# A nanobody against a Bacteroidota DUF2007 domain

The surface this nanobody covers is built around a helix, with a loop leading into it and a strand running alongside. It offers leucine and isoleucine side chains, flanked by lysines and aspartates. The target is a DUF2007 domain-containing protein from Bacteroidota.

Target sequence: MKDWTIVYKASISSRAEIVKGVLKDRDIEAVIVNKKDSTVHISHGQIEVLVPNDHLLKAIKIVKDDITFE

Starting nanobody: QVKLEESGGGLVQAGGSLRLSCAASGSTFGISAVGWFRQAPGKEREFVADIQLDDGKTYYADSVKGRFTIYRDNYKNTVYLQMNSLKPEDTAVYYCNAFDNLLLELYWGQGTQVTVSS

The two are predicted to dock like this:
Amino acid sequence: MKDWTIVYKASISSRAEIVKGVLKDRDIEAVIVNKKDSTVHISHGQIEVLVPNDHLLKAIKIVKDDITFE
Amino acid sequence: QVKLEESGGGLVQAGGSLRLSCAASGSTFGISAVGWFRQAPGKEREFVADIQLDDGKTYYADSVKGRFTIYRDNYKNTVYLQMNSLKPEDTAVYYCNAFDNLLLELYWGQGTQVTVSS
């Protein structure tokens, strides 16, 4: 079913793809949602990476610990 | 800032049980999930279990399914990890963590040692 949670927000699509790729390399499914189709909330991070809740805390740890952008 | 304090660790013989506690204080607004990771010497922290605070759904690592149970006490702002049928390979420092889904931040406690002897 569907309980999915945002683990990363970006304004740059290549960053979201890197996050998704690292998560997939660790066997965590991730999807990217581009907020261009949602016109209401575009002020912070236009691109979201979501994971299923059954991997949520693992995914957050990976995002916070293992992925760094300059 | 949310503060997390673990307790309940100790030394126990294989086959025994322990219950870990994670008490949350401070700014708990936005906390949507609480869980446990563990770290054995020389290894990375690995996921153990979590509970979603909205609906109470729980998730477990395969290595602990059937032996560990995570649950919350709504009155004490506390999450527990009941660990049964403990094995020497469960020996680790256990860390409580909490996810704030508004800030996208992950907070950690200081850890509590669990040692399972044969």

Structures and outcomes are all computed rather than measured, so every verdict on binding is a prediction drawn from a modeled interface. Numbering is sequential along each chain, with no antibody scheme.

At the start, the binder's framework residues Phe37, Arg45, Phe47 and Trp108 lie against the target helix at Leu57, Lys58 and Lys61. CDR2 faces the target's loops, while CDR3 spans helix and strand. Each step makes one substitution in the incumbent, the best design so far.

## The loop and strand beside the helix

Step 1, p.Tyr59Met in CDR2, ranks far below the starting design. The tyrosine rests against the target's loop residues Asn53 and Asp54, and with methionine the binder cannot be placed reliably. A flexible, nonpolar chain may be a poor partner for this polar loop.

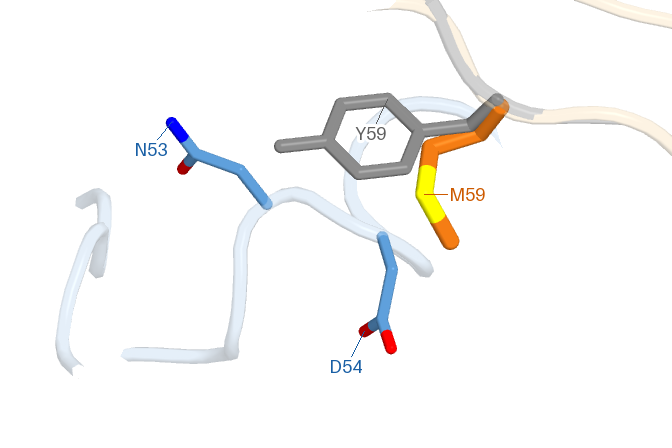
The site of p.Tyr59Met, overlaid on the earlier pose, with the old side chain gray, the new one orange and target Asn53 and Asp54 blue. Only one of the repeated predictions is pictured each time, with dashes for its possible hydrogen bonds; the text counts only contacts that most of the models share.

Step 2 brings p.Leu104Ser to CDR3, and the variant scores far below the incumbent. Leucine lies across the target strand at Ile6, Tyr8 and Lys9, with a backbone hydrogen bond to target Lys64. Serine leaves no dependable model of the complex, probably because it is too small and polar to cover that patch.

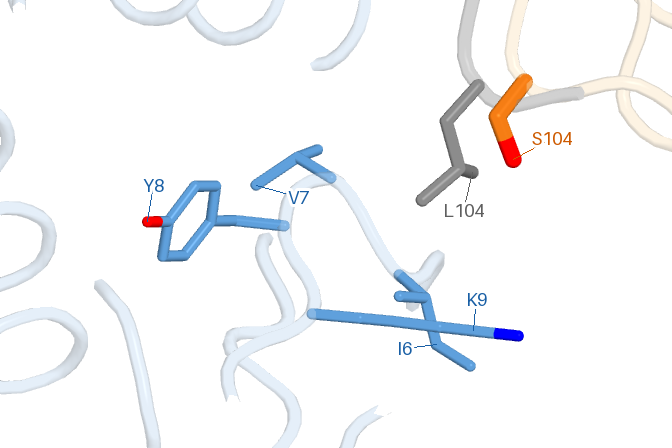
An overlay of p.Leu104Ser beside target Ile6, Tyr8 and Lys9.

In step 3, p.Ser32His in CDR1 leaves the ranking about level. Serine has no lasting contact, whereas histidine hydrogen-bonds to target Thr5, and the neighboring binder Ala33 now meets target Leu57. These additions bring no clear advantage, so serine stays.

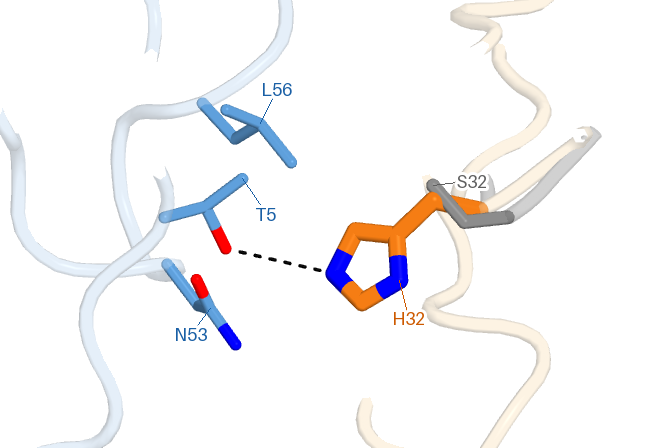
Close-up of p.Ser32His with target Thr5, Asn53 and Leu56.

## CDR3 across helix and strand

Step 4, p.Leu106Lys, is expected to hurt badly. The CDR3 leucine sits against Ile60 and Lys61 on the target helix, and the lysine variant finds no convincing placement. Repulsion is a likely cause, since the new positive charge would lie near target Lys61 and Lys64.

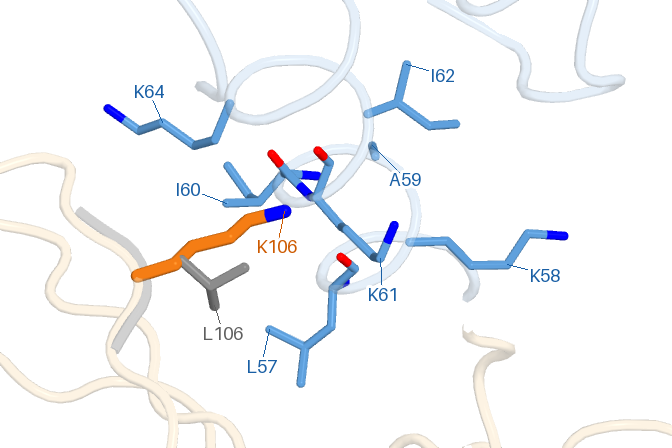
An overlay of p.Leu106Lys near target Ile60, Lys61 and Lys64.

With p.Glu105Asp, step 5 scores about the same as the incumbent and is not retained. The shorter acid preserves the salt bridge to target Lys64 and also nestles against that residue. Binder Phe47 gains contact with target Leu57, as does binder Phe99, which also reaches target Thr5. Either length of acid seems to serve.

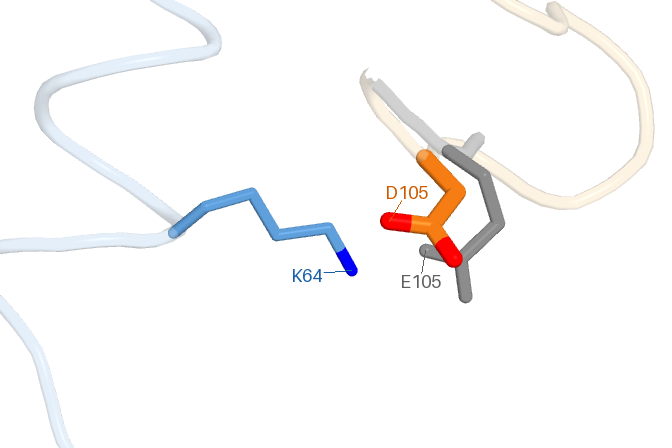
Close-up of p.Glu105Asp with target Lys64.

Step 6 tries p.Leu104Tyr, which ranks far lower. Leucine's fit against target Ile6, Tyr8 and Lys9 gives way to an uncertain binding mode. Taken with serine, this suggests that the strand needs a particular shape, and that a large ring is no substitute for a branched aliphatic chain.

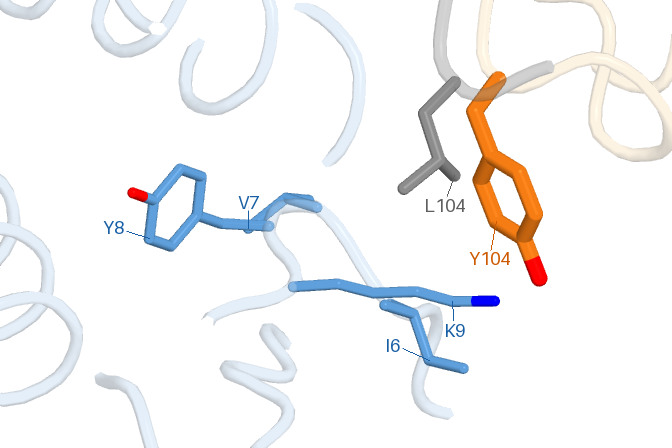
Close-up of p.Leu104Tyr with target Ile6, Tyr8 and Lys9.

In step 7, p.Glu105Phe falls far below the incumbent. Phenylalanine cannot form the salt bridge to target Lys64, and no trustworthy pose emerges. Since aspartate is tolerated, the lost charge is a plausible cause, though the ring's bulk may contribute.

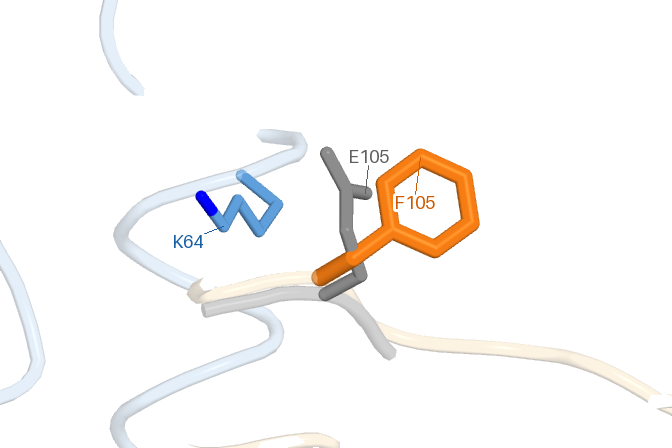
Close-up of p.Glu105Phe with target Lys64.

Step 8, p.Leu104Pro, also scores far lower, and the binder's position is left unresolved. Proline lacks leucine's reach toward the target strand. It also restricts the backbone and has no amide hydrogen, which could disturb the part of CDR3 that hydrogen-bonds to target Lys64.

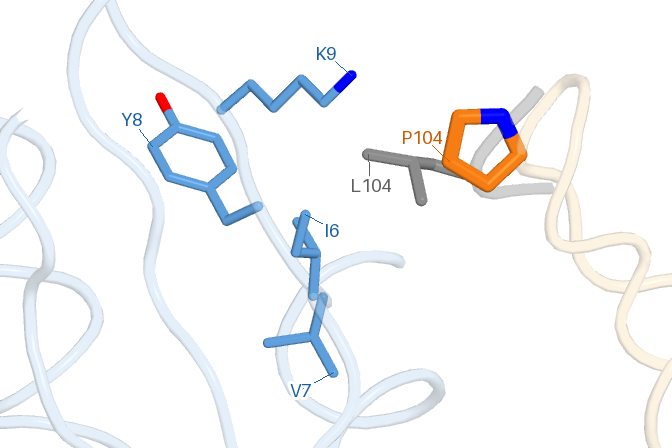
An overlay of p.Leu104Pro beside target Ile6, Tyr8 and Lys9.

## The target's loops and helix face

Step 9 introduces p.Tyr59Lys and ranks far below the incumbent, still the starting design. Lysine might seem a natural partner for target Asp54, which the tyrosine touches along with Asn53, but the complex does not settle into a reliable arrangement. As with methionine, a long, mobile chain appears ill suited here.

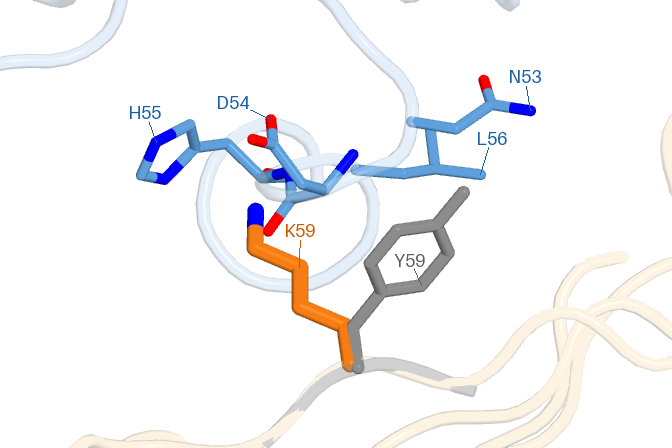
An overlay of p.Tyr59Lys beside the target's Asn53 to Leu56 segment.

In step 10, p.Gln52Leu in CDR2 ranks higher and becomes the incumbent. Leucine lies against target Asn53, just as glutamine does, so the contacts that change are elsewhere. Binder Ala33 and Phe99 now meet target Leu57, and binder Asp50 hydrogen-bonds to that residue's backbone, while binder Arg45 loses target Lys61. A compact nonpolar side chain may let the binder seat more closely around the start of the helix.

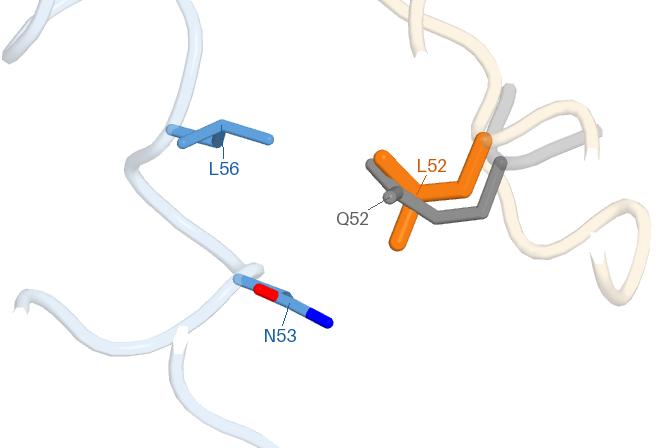
Close-up of p.Gln52Leu with target Asn53 and Leu56.

Step 11, p.Ala33Leu in CDR1, is expected to hurt considerably. In the new incumbent, alanine's methyl group already touches target Leu57, and with leucine there is no credible docking. There is probably no room for the extra carbons, however suitable their chemistry.

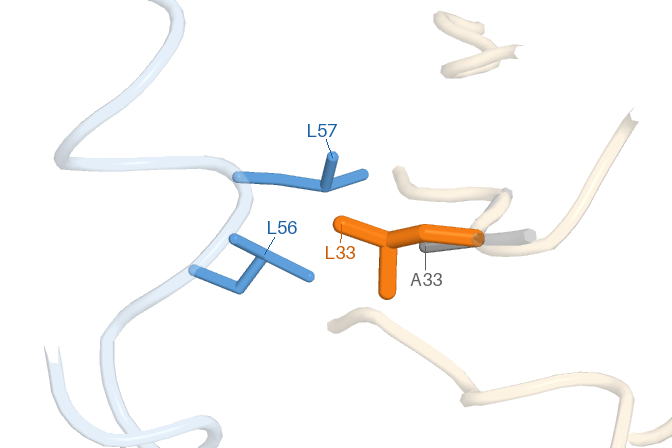
An overlay of p.Ala33Leu beside target Leu56 and Leu57.

The variant in step 12, p.Leu106Tyr, scores far below the incumbent. Where leucine fits against target Ile60 and Lys61, tyrosine leaves the binding mode undefined. A broad, rigid ring may be hard to accommodate between CDR3 and the helix.

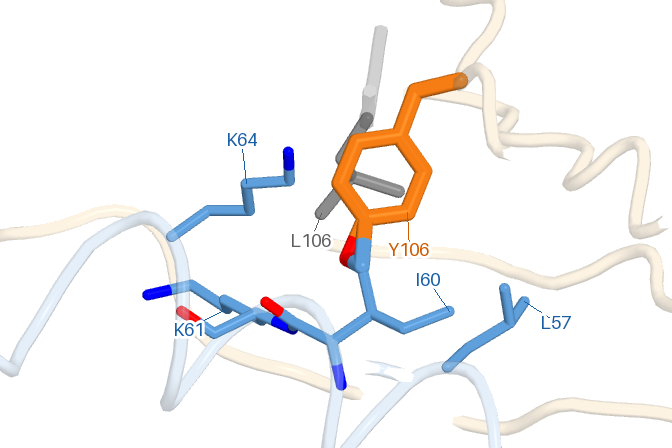
Close-up of p.Leu106Tyr with target Leu57, Ile60, Lys61 and Lys64.

Step 13, p.Tyr59Asn, ranks about level, and tyrosine is kept. Asparagine holds the contact with target Asp54 but not with Asn53. Farther away, binder Leu106 gains contact with target Lys64, while binder Glu105 loses its salt bridge to it. The ring is therefore dispensable, at least in this background. Tyrosine and asparagine both offer a neutral, planar group capable of hydrogen bonding, which may separate them from methionine and lysine.

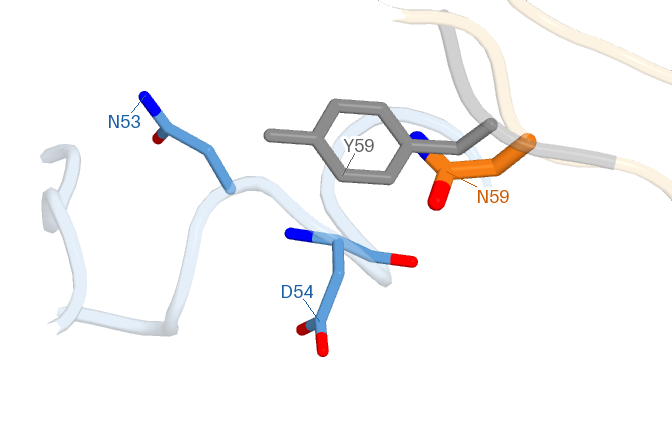
Close-up of p.Tyr59Asn with target Asn53 and Asp54.

In step 14, p.Asp50Gly in CDR2 ranks far lower. Aspartate both leans on target Leu57 and hydrogen-bonds to its backbone, whereas glycine only grazes it and the binder adopts a different pose. A carboxylate is well suited to the exposed backbone amides at the start of a helix, so this side chain may help fix the binder's orientation.

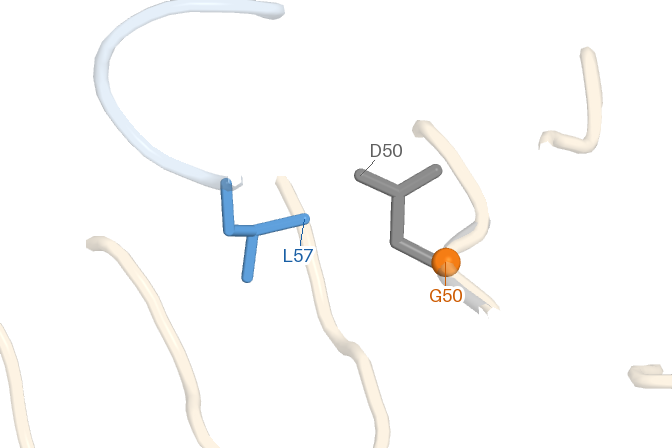
The site of p.Asp50Gly beside target Leu57, with the old binder overlaid on the new pose.

Step 15, p.Asp55Ser in CDR2, makes little difference to the ranking and is set aside. The aspartate sits near the like charge of target Asp3, while serine has no persistent contact. Binder Phe99 also loses target Leu56. Either the repulsion is mild, or its relief is offset by that loss.

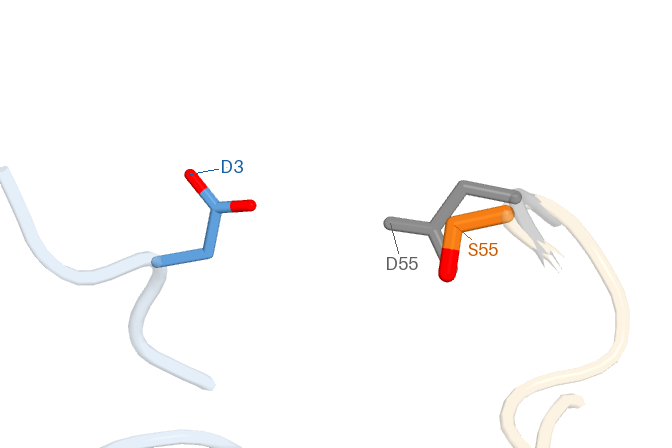
Close-up of p.Asp55Ser with target Asp3.

## The helix and its flanks

Step 16, p.Leu106Gln, scores above the incumbent and replaces it, with Leu52 carried along. Glutamine keeps the contact with target Ile60, trades Lys61 for Lys64, and hydrogen-bonds to Asp65. Binder Phe99 loses target Leu57. The likely advantage is a slender chain that still covers the isoleucine but ends in a neutral amide, reaching a polar partner without lysine's charge or tyrosine's bulk.

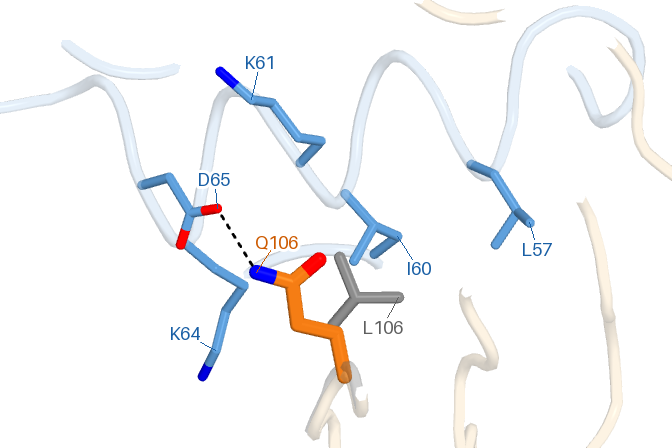
Close-up of p.Leu106Gln with target Ile60, Lys61, Lys64 and Asp65.

In step 17, p.Leu52Ser ranks far below this incumbent. Leucine rests against target Asn53, and with serine the binder has no well-defined seat. Glutamine and leucine both support a pose, so the position seems to need enough side chain to fill the space.

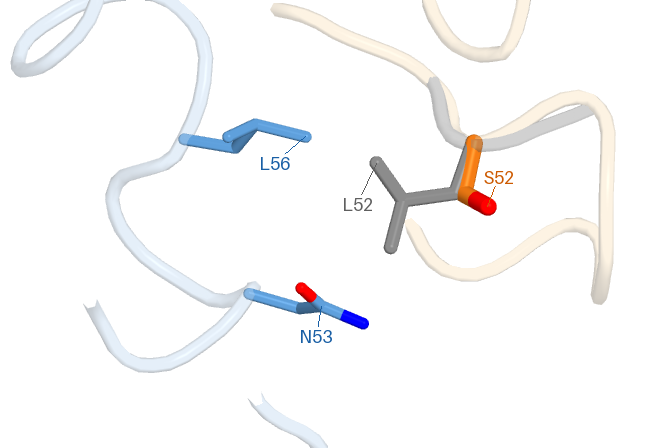
An overlay of p.Leu52Ser beside target Asn53 and Leu56.

Step 18 revisits p.Ser32His in the updated background and again scores about even. Serine makes no stable contact, and histidine only brushes target Thr5 and Leu56, without the hydrogen bond seen earlier. The position looks peripheral, and serine remains.

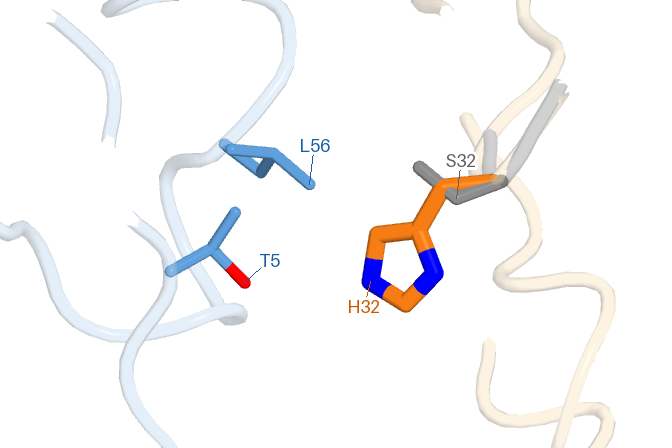
Close-up of p.Ser32His with target Thr5 and Leu56.

## The interface as a whole

The best design carries p.Gln52Leu and p.Leu106Gln. It ranks far higher than the start, though its interface is predicted with only moderate confidence.

Final nanobody: QVKLEESGGGLVQAGGSLRLSCAASGSTFGISAVGWFRQAPGKEREFVADILLDDGKTYYADSVKGRFTIYRDNYKNTVYLQMNSLKPEDTAVYYCNAFDNLLLEQYWGQGTQVTVSS

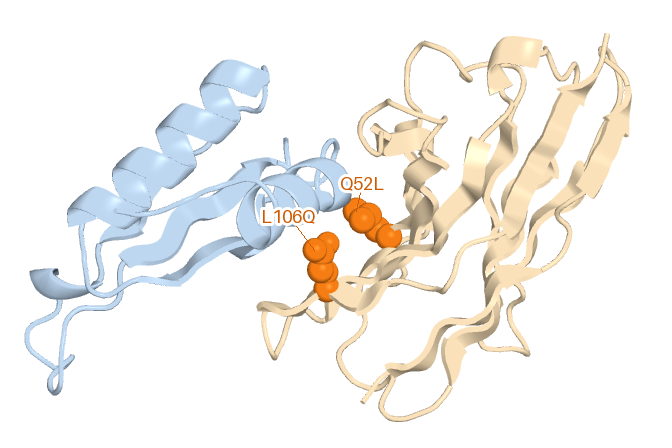
The final complex, with the target pale blue, the binder pale orange and the side chains from p.Gln52Leu and p.Leu106Gln as orange spheres.

The predictions favor a close fit around target Leu57, which the binder surrounds with Ala33, Phe37, Asp50 and Asn97. They prefer a small residue at binder position 33 and an aspartate at 50 to engage the helix backbone. Against the target's loop, leucine is the best residue tried at binder position 52, while tyrosine or asparagine serves at 59.

In CDR3, they favor leucine at 104 against the strand, an acid at 105 facing target Lys64, and glutamine at 106 spanning target Ile60 and Asp65. Binder positions 32 and 55 accept the changes tried without clear gain. The choices expected to hurt are extra bulk at 33, aromatic rings at 104 to 106, proline at 104, lysine at 106, long flexible chains at 59, and very small residues at 50, 52 or 104.